# Mutating a nanobody against the UPF0102 protein EHLA_0847

Our target was EHLA_0847, a UPF0102 protein from Eubacteriales. The site combined strands, neighboring loops and part of a helix, with charged side chains lying beside hydrophobic ones.

Target sequence: MRRNYGMAAEEAAALFLEEKGIRILERNFRSYHGEIDIIALEKETILIVEVKMRRSKECGTPAEAVNLKKQKRICYTLNYYRMKKQLMDTTAVRFDVIEVDKDLQCHWIKNAFEFQE

Starting nanobody: QVQLQESGGGLVQAGGSLRLSCTTSGFSSNILILSWFRQAPGEEREFVGAIDVLPDSTDYADSVKGRFTISRDNAKNTFYLQMNSLKTEDTAVYYCAKPKGPRWSPKADEYEYWGQGTQVTVSS

In silico complex, binder last:
């Protein structure tokens, strides 16, 4: 169950993506080992989106925000999604971060990290 | 070079069946949403049906529901239109098309890539 602060940030991120013509496929998709906040579609590319809440001044780099352990859990969950949806291995995937500030303004960081095996 | 190519059209008697294929090539990723349209002489292109790999669903125009089935080959970049119980009214050039956006639409002007078409002729 997501609390009202985190729910507002995720909702803001989803609306932000939809306004840009991006289709939301899943929210809070879970596997045994992890969770993906938003799975979306931009043309033929599957976007795996982590939503981060920021209360302080400036957005930091996404590399420090999503550590390697979290990246591996996200990638495990993506593989579960691929199996469940019968997606081909050649379907393009990209890992993004959306940082949401206290005013619900979104900062979209594309290609925040690469697939972790 | 992006390409959609239909095949499998031909002449068939009313009540018969045909399977059309749509082979996709040149796209940067696998196509996840594909629609079929048809056009009879002197008519506008008419929506037949669509497949959306996510959530793995199909949708059809009322005139073909229960008779036509759209599917895909997971191992190939190929989509199919299985047409059963064909009627003379189904006579048309059939096209596969990829939408501009992340969703299919019954409106032909929402599509950015089209095949060359394959003729289906249903005789009485």
């Amino acid at each position: 169950m997501r609390r009202n602060y985190g729910m507002a940030a995720e909702e803001a991120a989803a609306l932000f993506l939809e306004e840009k013509g991006i289709r939301i496929l899943e929210r809070n998709f879970r596997s045994y080992h992890g969770e993906i906040d938003i799975i979306a579609l931009e043309k033929e590319t599957i976007l795996i989106v982590e939503v981060k809440m920021r209360r302080s001044k400036e957005c930091g780099t996404p590399a420090e925000a999503v550590n390697l352990k979290k990246q591996k859990r996200i990638c495990y969950t993506l593989n579960y999604y691929r199996m469940k949806k019968q997606l081909m291995d050649t379907t393009a995937v990209r890992f993004d971060v959306i940082e949401v500030d206290k005013d619900l303004q979104c900062h979209w960081i594309k290609n925040a990290f690469e697939f972790q095996e | 070079q992006v390409q959609l190519q239909e095949s499998g059209g031909g002449l068939v008697q009313a009540g018969g069946s045909l399977r059309l294929s749509c082979t996709t090539s040149g796209f940067s990723s696998n196509i996840l949403i594909l629609s079929w349209f048809r056009q009879a002489p002197g008519e506008e292109r008419e929506f037949v049906g669509a497949i959306d790999v996510l959530p793995d669903s199909t949708d059809y125009a009322d005139s073909v529901k229960g008779r036509f089935t759209i599917s895909r080959d997971n191992a190939k970049n190929t989509f199919y239109l299985q047409m059963n119980s064909l009627k003379t009214e189904d006579t048309a050039v059939y096209y596969c098309a990829k939408p501009k956006g992340p969703r299919w639409s019954p409106k032909a002007d929402e599509y950015e890539y089209w095949g060359q078409g394959t003729q289906v002729t249903v005789s009485s």

Every structure and outcome you will meet here came from a model's prediction, and none from an experiment. Residues are numbered sequentially along each chain, without an antibody numbering scheme. At each step, a script mutated the best nanobody so far, which I will call the template.

## Step 1: I31E and P102A

We began with I31E in CDR1 and P102A in CDR3. Ile31 only grazed target Glu44, while Pro102 rested against target Arg23 and Leu41, its backbone hydrogen-bonding to that arginine. The calculation strongly disfavored the pair. No reliable complex emerged, so I cannot separate the added charge from the lost ring.

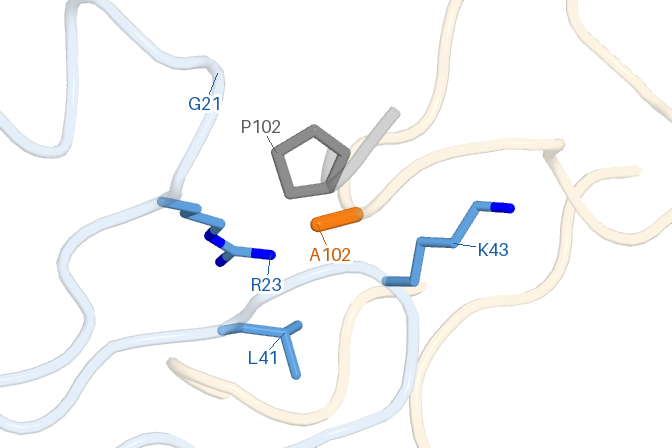
P102A is shown near target Arg23 and Leu41, with the old side chain gray, the new one orange and target residues blue. Throughout, dashed lines are the polar contacts of just the one model drawn; the description keeps to bonds found in a majority of the models.

## Step 2: P102V

P102V replaced the same proline, against target Arg23 and Leu41, with branched valine. Predicted binding improved, and this became the template. Valine kept those contacts, backbone hydrogen bond included, and also reached target Glu42. Its shape or its freer backbone may have fitted this surface better.

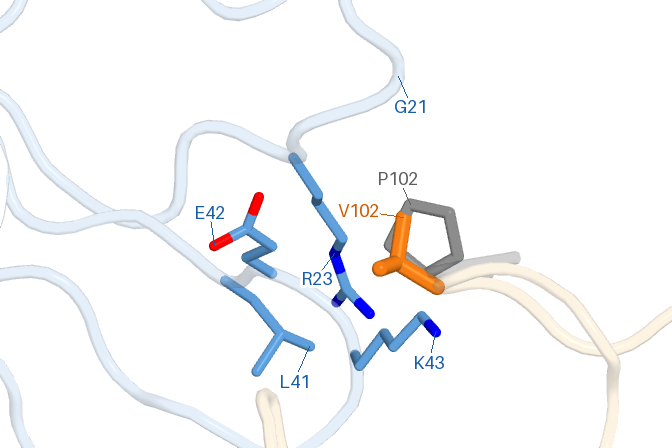
P102V is shown beside target Arg23, Leu41 and Glu42.

## Step 3: L54V

In CDR2, L54V shortened a leucine that touched target Leu25, Lys85 and Leu87 and made a backbone hydrogen bond to Arg23. Predicted binding was essentially unchanged, so the template kept leucine. Valine retained only the Leu25 contact, and binder Glu112 came near the like-charged target Glu44. Leucine's longer reach apparently added little.

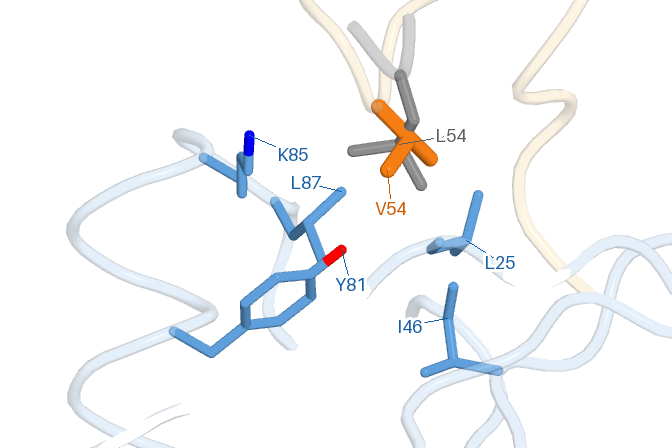
L54V appears with target Leu25, Lys85 and Leu87.

## Step 4: N30A

N30A removed a CDR1 amide that lay against target Met88 and hydrogen-bonded to Thr90 and Thr91. The modelled interaction stayed about as strong, and asparagine remained. Alanine touched Met88 and Thr91 without those bonds. Perhaps they had gained little over the bonds the same groups could make with water.

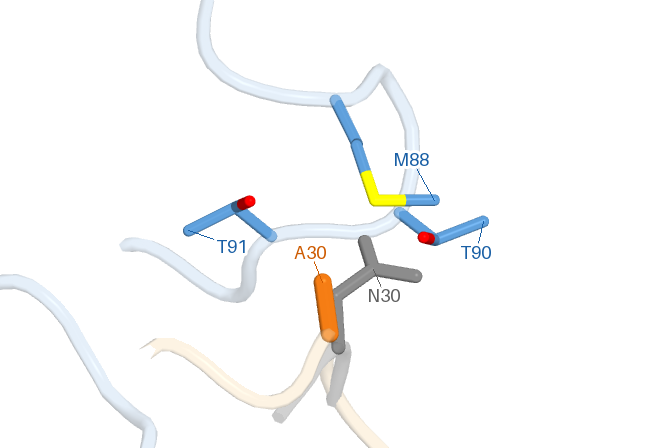
N30A is drawn with target Met88, Thr90 and Thr91.

## Step 5: S29T and V102H

S29T enlarged a CDR1 serine hydrogen-bonded to the backbone of target Glu44 and Ala92, while V102H replaced the valine on target Arg23, Leu41 and Glu42. Predicted binding was much weaker. The nanobody had no dependable placement, possibly because one or both larger side chains crowded the interface.

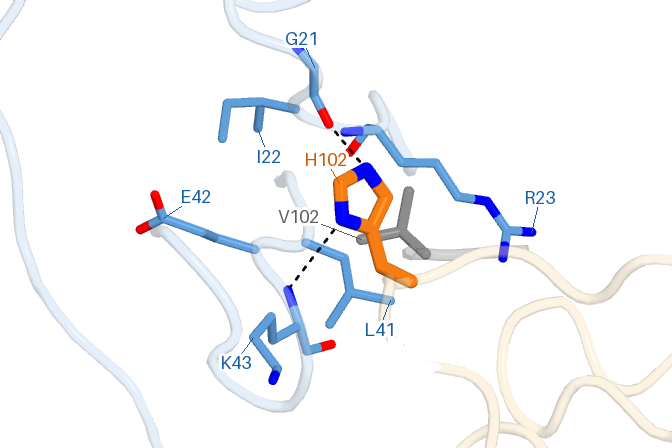
V102H is shown near target Arg23, Leu41 and Glu42.

## Step 6: S29D and D52T

Next, S29D put a charge on the serine that bonded to the target backbone, and D52T replaced the CDR2 aspartate salt-bridged to target Arg23. The modelled interaction got far weaker, leaving no trustworthy structure. Aspartate cannot donate a hydrogen bond as serine does, and threonine cannot form a salt bridge, so either loss could have mattered.

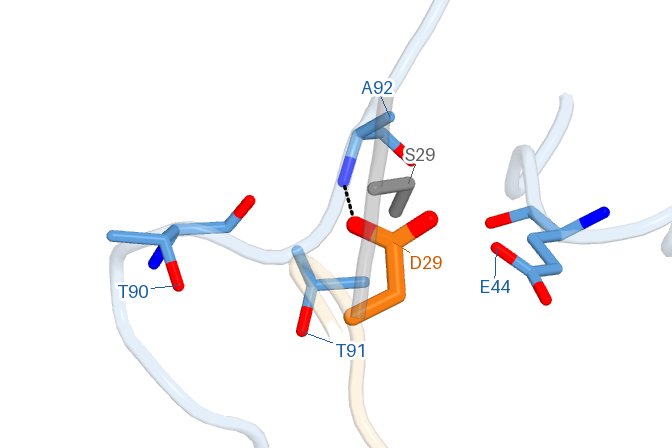
S29D appears beside target Glu44, Thr91 and Ala92.

## Step 7: D52G and R103K

D52G and R103K both concerned target Arg23: binder Asp52 paired with its charge, and binder Arg103 lay against it despite being positive too. This combination was heavily disfavored by the calculation, and its contacts were uncertain. One reading is that glycine removed the compensating negative charge while lysine preserved the repulsion.

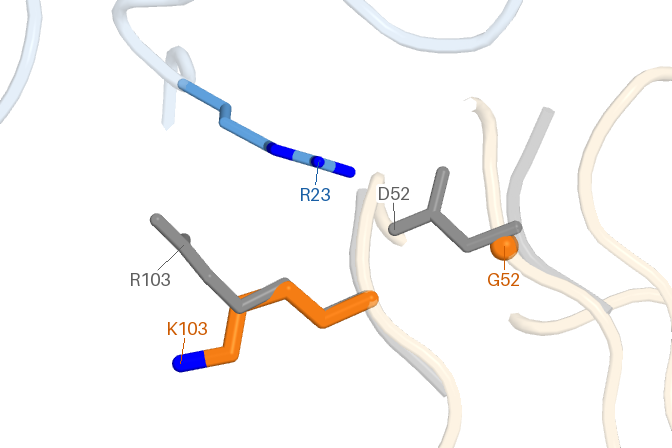
D52G and R103K are laid onto the earlier design's pose beside target Arg23.

## Step 8: L54D and R103Y

L54D changed the leucine touching target Leu25, Lys85 and Leu87, and R103Y changed the arginine alongside target Arg23. Predicted binding fell sharply, with no clear docking arrangement. A carboxylate among leucines would be costly to strip of water, although the tyrosine may also have contributed.

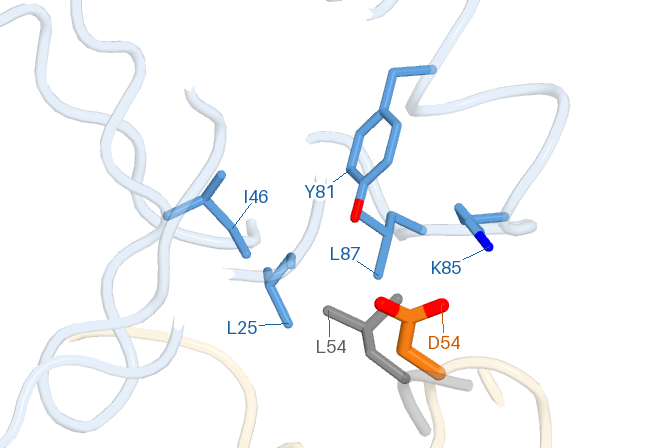
L54D is overlaid on the earlier pose near target Leu25, Lys85 and Leu87.

## Step 9: N30S and K98V

N30S shortened the asparagine bonded to target Thr90 and Thr91, while K98V replaced a CDR3 lysine salt-bridged to target Glu44. Predicted binding was reduced, and the complex could not be placed reliably. Since alanine had been tolerated at position 30, I suspect the lost salt bridge, but K98V was never tried alone.

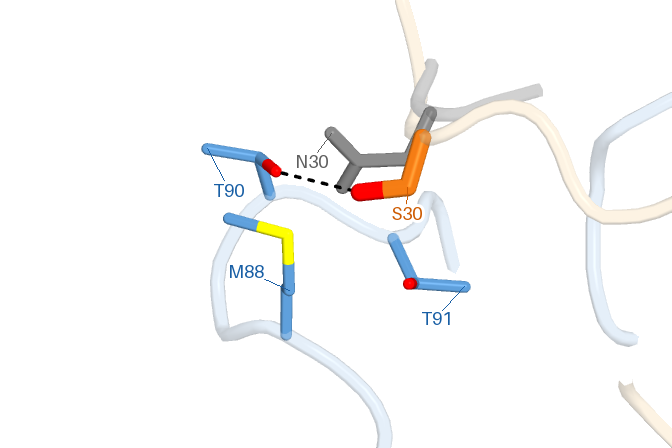
N30S is shown with target Met88, Thr90 and Thr91.

## Step 10: L54V and P55A

L54V returned, now with P55A. Binder Leu54 contacted target Arg23, Leu25, Lys85 and Leu87, whereas Pro55 just brushed Arg23. The calculation strongly favored this pair, and both mutations joined Val102 in the template.

Val54 sat against Leu25, and its backbone hydrogen-bonded to Lys85. Ala55 itself hardly met the target. Now recall step 3, which differed only in keeping proline at 55. That comparison points to P55A as the deciding change when valine was present, perhaps because removing the ring let the loop settle toward Lys85.

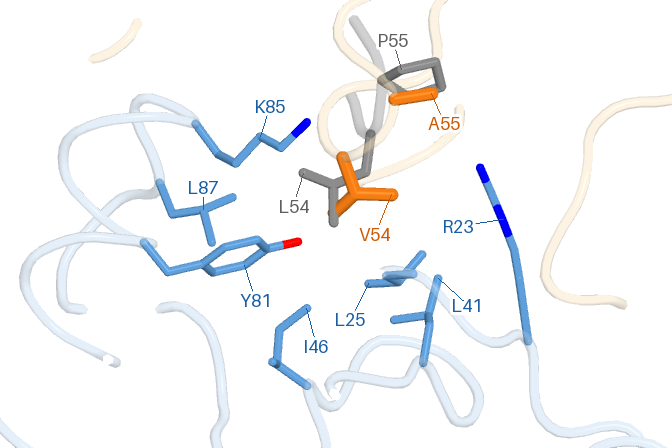
L54V and P55A appear among target Arg23, Leu25, Lys85 and Leu87.

## Step 11: V54L and K107S

V54L restored leucine where valine met target Leu25 and Lys85, and K107S changed a CDR3 lysine with no lasting target contact. The modelled interaction got weaker. Leucine kept valine's contacts and added target Leu41, Ile46 and Leu87. Elsewhere, however, binder Asn30 and Leu32 lost their packing against target Thr90 and Thr91, respectively, and binder Arg72 lost its bond to the target Gln86 backbone. Binder Glu112 also approached target Glu44. The extra bulk may have shifted the nanobody, though I cannot exclude an effect of the serine.

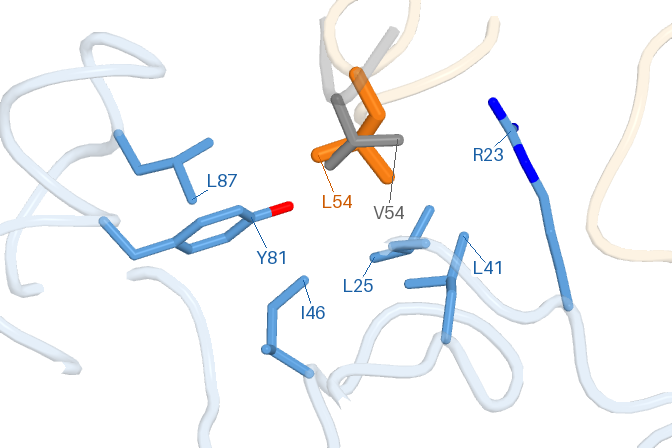
V54L is drawn among target Leu25, Leu41, Ile46 and Leu87.

## Step 12: K107R

K107R exchanged that same lysine, which had no regular partner on the target, for arginine. Predicted binding was about the same, and the template stood. Arginine found no steady partner either, as you might expect away from the interface.

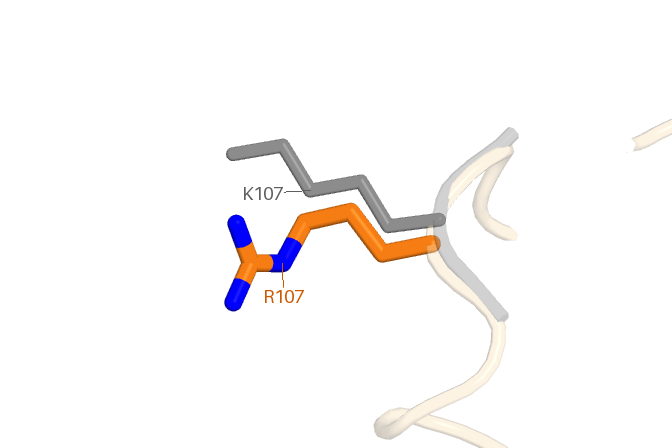
K107R is shown with no target residue close enough to draw.

## Step 13: V54L and A55D

Here V54L came with A55D. Binder Val54 met target Leu25 and Lys85, and Ala55 skimmed Arg23 and Lys85. The pair was disfavored by the calculation. Asp55 gained a salt bridge to Arg23 and Leu54 reached target Leu41, but binder Leu32 again lost target Thr91, and binder Glu112 again neared target Glu44. As in step 11, local gains seemed to come at the expense of the wider fit.

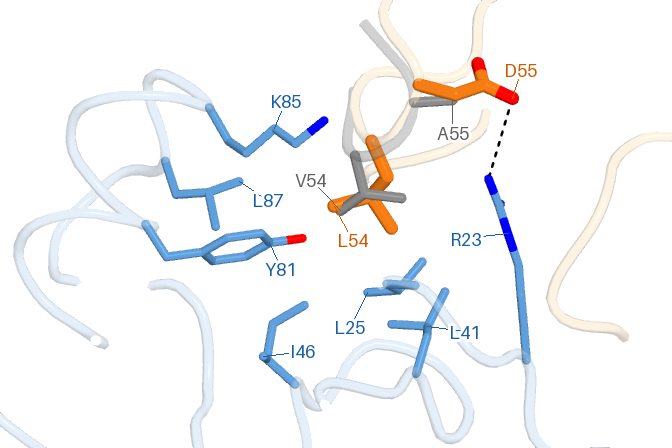
V54L and A55D appear with target Arg23, Leu25, Leu41 and Lys85.

## Step 14: V102Y and R103E

V102Y put an aromatic ring where valine touched target Arg23 and Leu41, and R103E reversed the charge of the arginine beside Arg23. Predicted binding was greatly reduced, and no credible complex formed. Glutamate might have attracted Arg23, so the tyrosine's bulk is a plausible cause, but losing Arg103's packing is another.

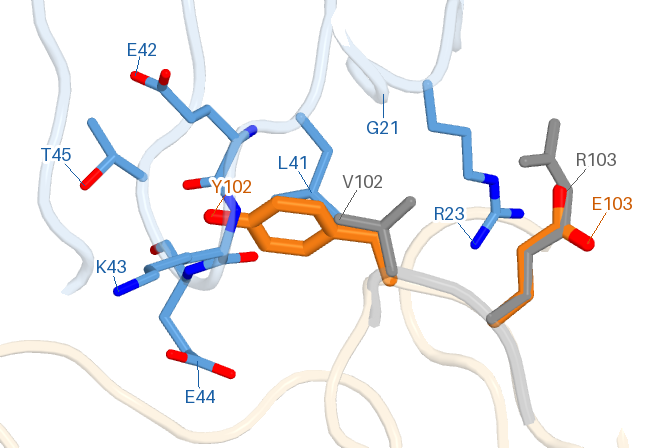
V102Y and R103E are laid onto the earlier pose near target Arg23, Leu41 and Glu42.

## Step 15: L32W

L32W enlarged a CDR1 leucine nestled against target Ile46 and Thr91. The modelled interaction became much weaker. Tryptophan touched target Leu41 and Leu87 instead. Binder Ser28 and Asn30 made new contacts along the adjacent target loop, but Ser29 lost its hold on target Ala92, and Asn30 its bond to target Thr90. The ring was probably too large for leucine's space and displaced CDR1.

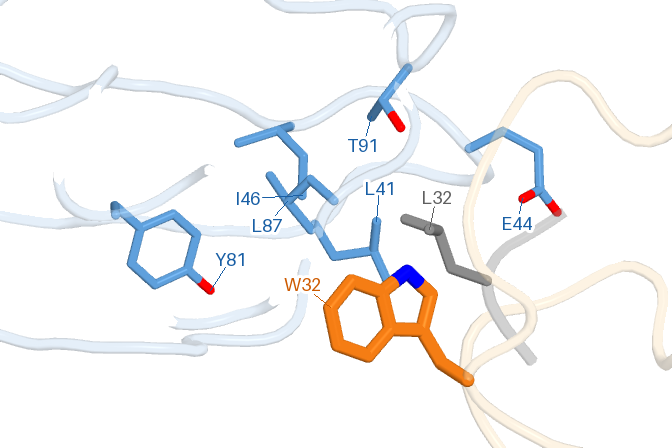
L32W is shown among target Leu41, Ile46, Leu87 and Thr91.

## Step 16: N30L and D52S

N30L replaced the asparagine contacting target Met88, Thr90 and Thr91, while D52S removed the charge paired with target Arg23. The calculation disfavored this by a wide margin and offered no reliable geometry. Every replacement of Asp52 had fared similarly, suggesting that its salt bridge mattered, though each came with a second mutation.

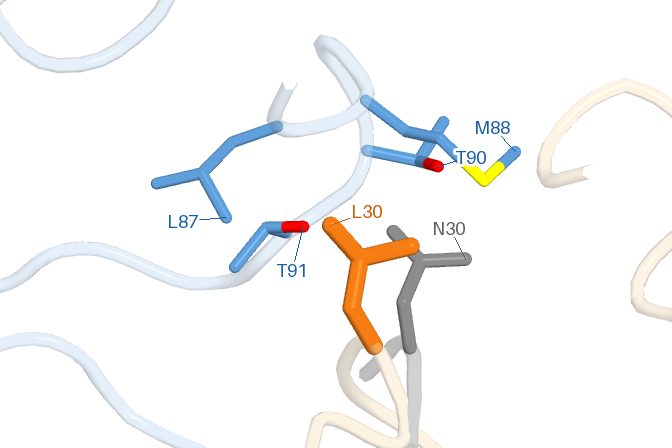
N30L is overlaid on the earlier pose beside target Met88, Thr90 and Thr91.

## Step 17: S29A and V102W

S29A removed the hydroxyl bonded to the backbone of target Glu44 and Ala92, and V102W enlarged the valine on target Arg23 and Leu41. Predicted binding dropped steeply. With no dependable structure, I can only suggest lost hydrogen bonds, crowding by tryptophan, or both.

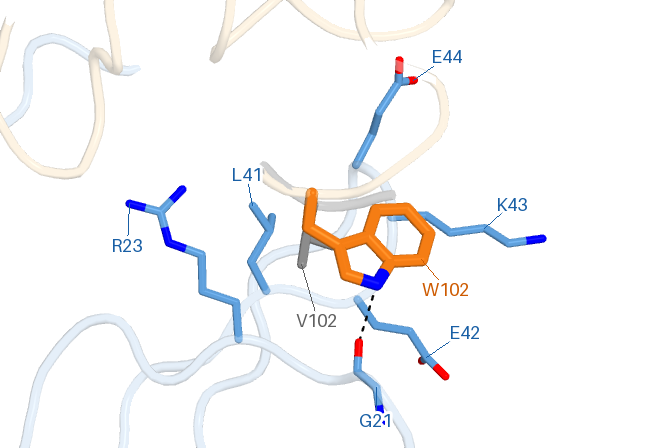
V102W appears near target Arg23, Leu41 and Glu44.

## Step 18: V102P

V102P put the original proline back where valine contacted target Arg23 and Leu41. Predicted binding was weaker, in agreement with step 2. Proline made the same local contacts, but binder Leu32 lost touch with target Thr91. Valine no longer reached target Glu42 in this template, so its advantage may have lain in how it seated the whole nanobody.

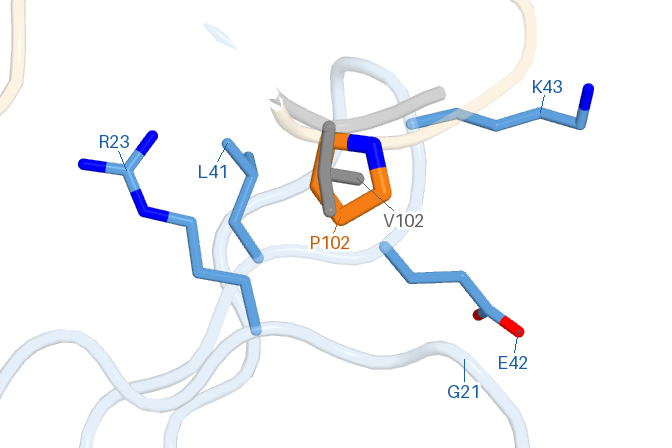
V102P is drawn beside target Arg23, Leu41 and Glu42.

## The design with L54V, P55A and P102V

The best design overall was the template from step 10, whose predicted binding was far stronger than at the start.

Final nanobody: QVQLQESGGGLVQAGGSLRLSCTTSGFSSNILILSWFRQAPGEEREFVGAIDVVADSTDYADSVKGRFTISRDNAKNTFYLQMNSLKTEDTAVYYCAKPKGVRWSPKADEYEYWGQGTQVTVSS

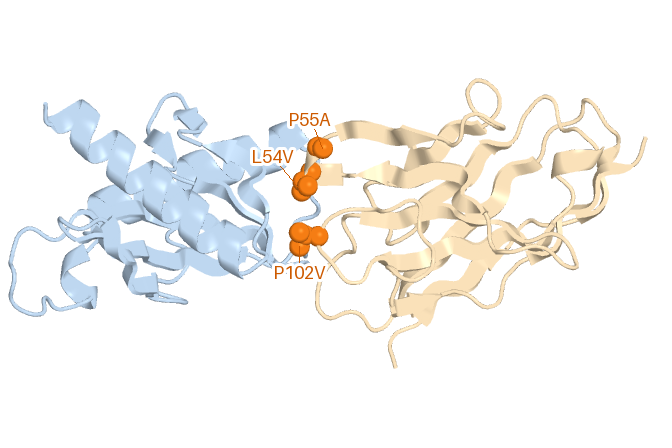
The whole complex is shown with the target pale blue, the binder pale orange and the side chains that differ from the start as orange spheres.

So what did this target want from a binder? The predictions favored compact hydrophobic side chains: Leu32 against target Ile46 and Thr91, Val102 against target Arg23 and Leu41, and Val54 against target Leu25, with alanine next door at 55.

Around these, the favored design kept Asp52 paired with target Arg23, Lys98 paired with target Glu44, and the small hydroxyl of Ser29 bonded to the target backbone, although the evidence for all three came from double mutations. Framework Arg72 and Asn74 added hydrogen bonds around target Gln86 but were never varied. Binder position 30 tolerated alanine, and 107 tolerated arginine.

The predictions argued against tryptophan at 32 and proline at 55 or 102. Less directly, they discouraged aromatic rings at 102, a negative charge at 54, and giving up either salt bridge. Above all, they favored side chains that let the three loops sit on the target together over larger ones that gained contacts in one place and lost them in another.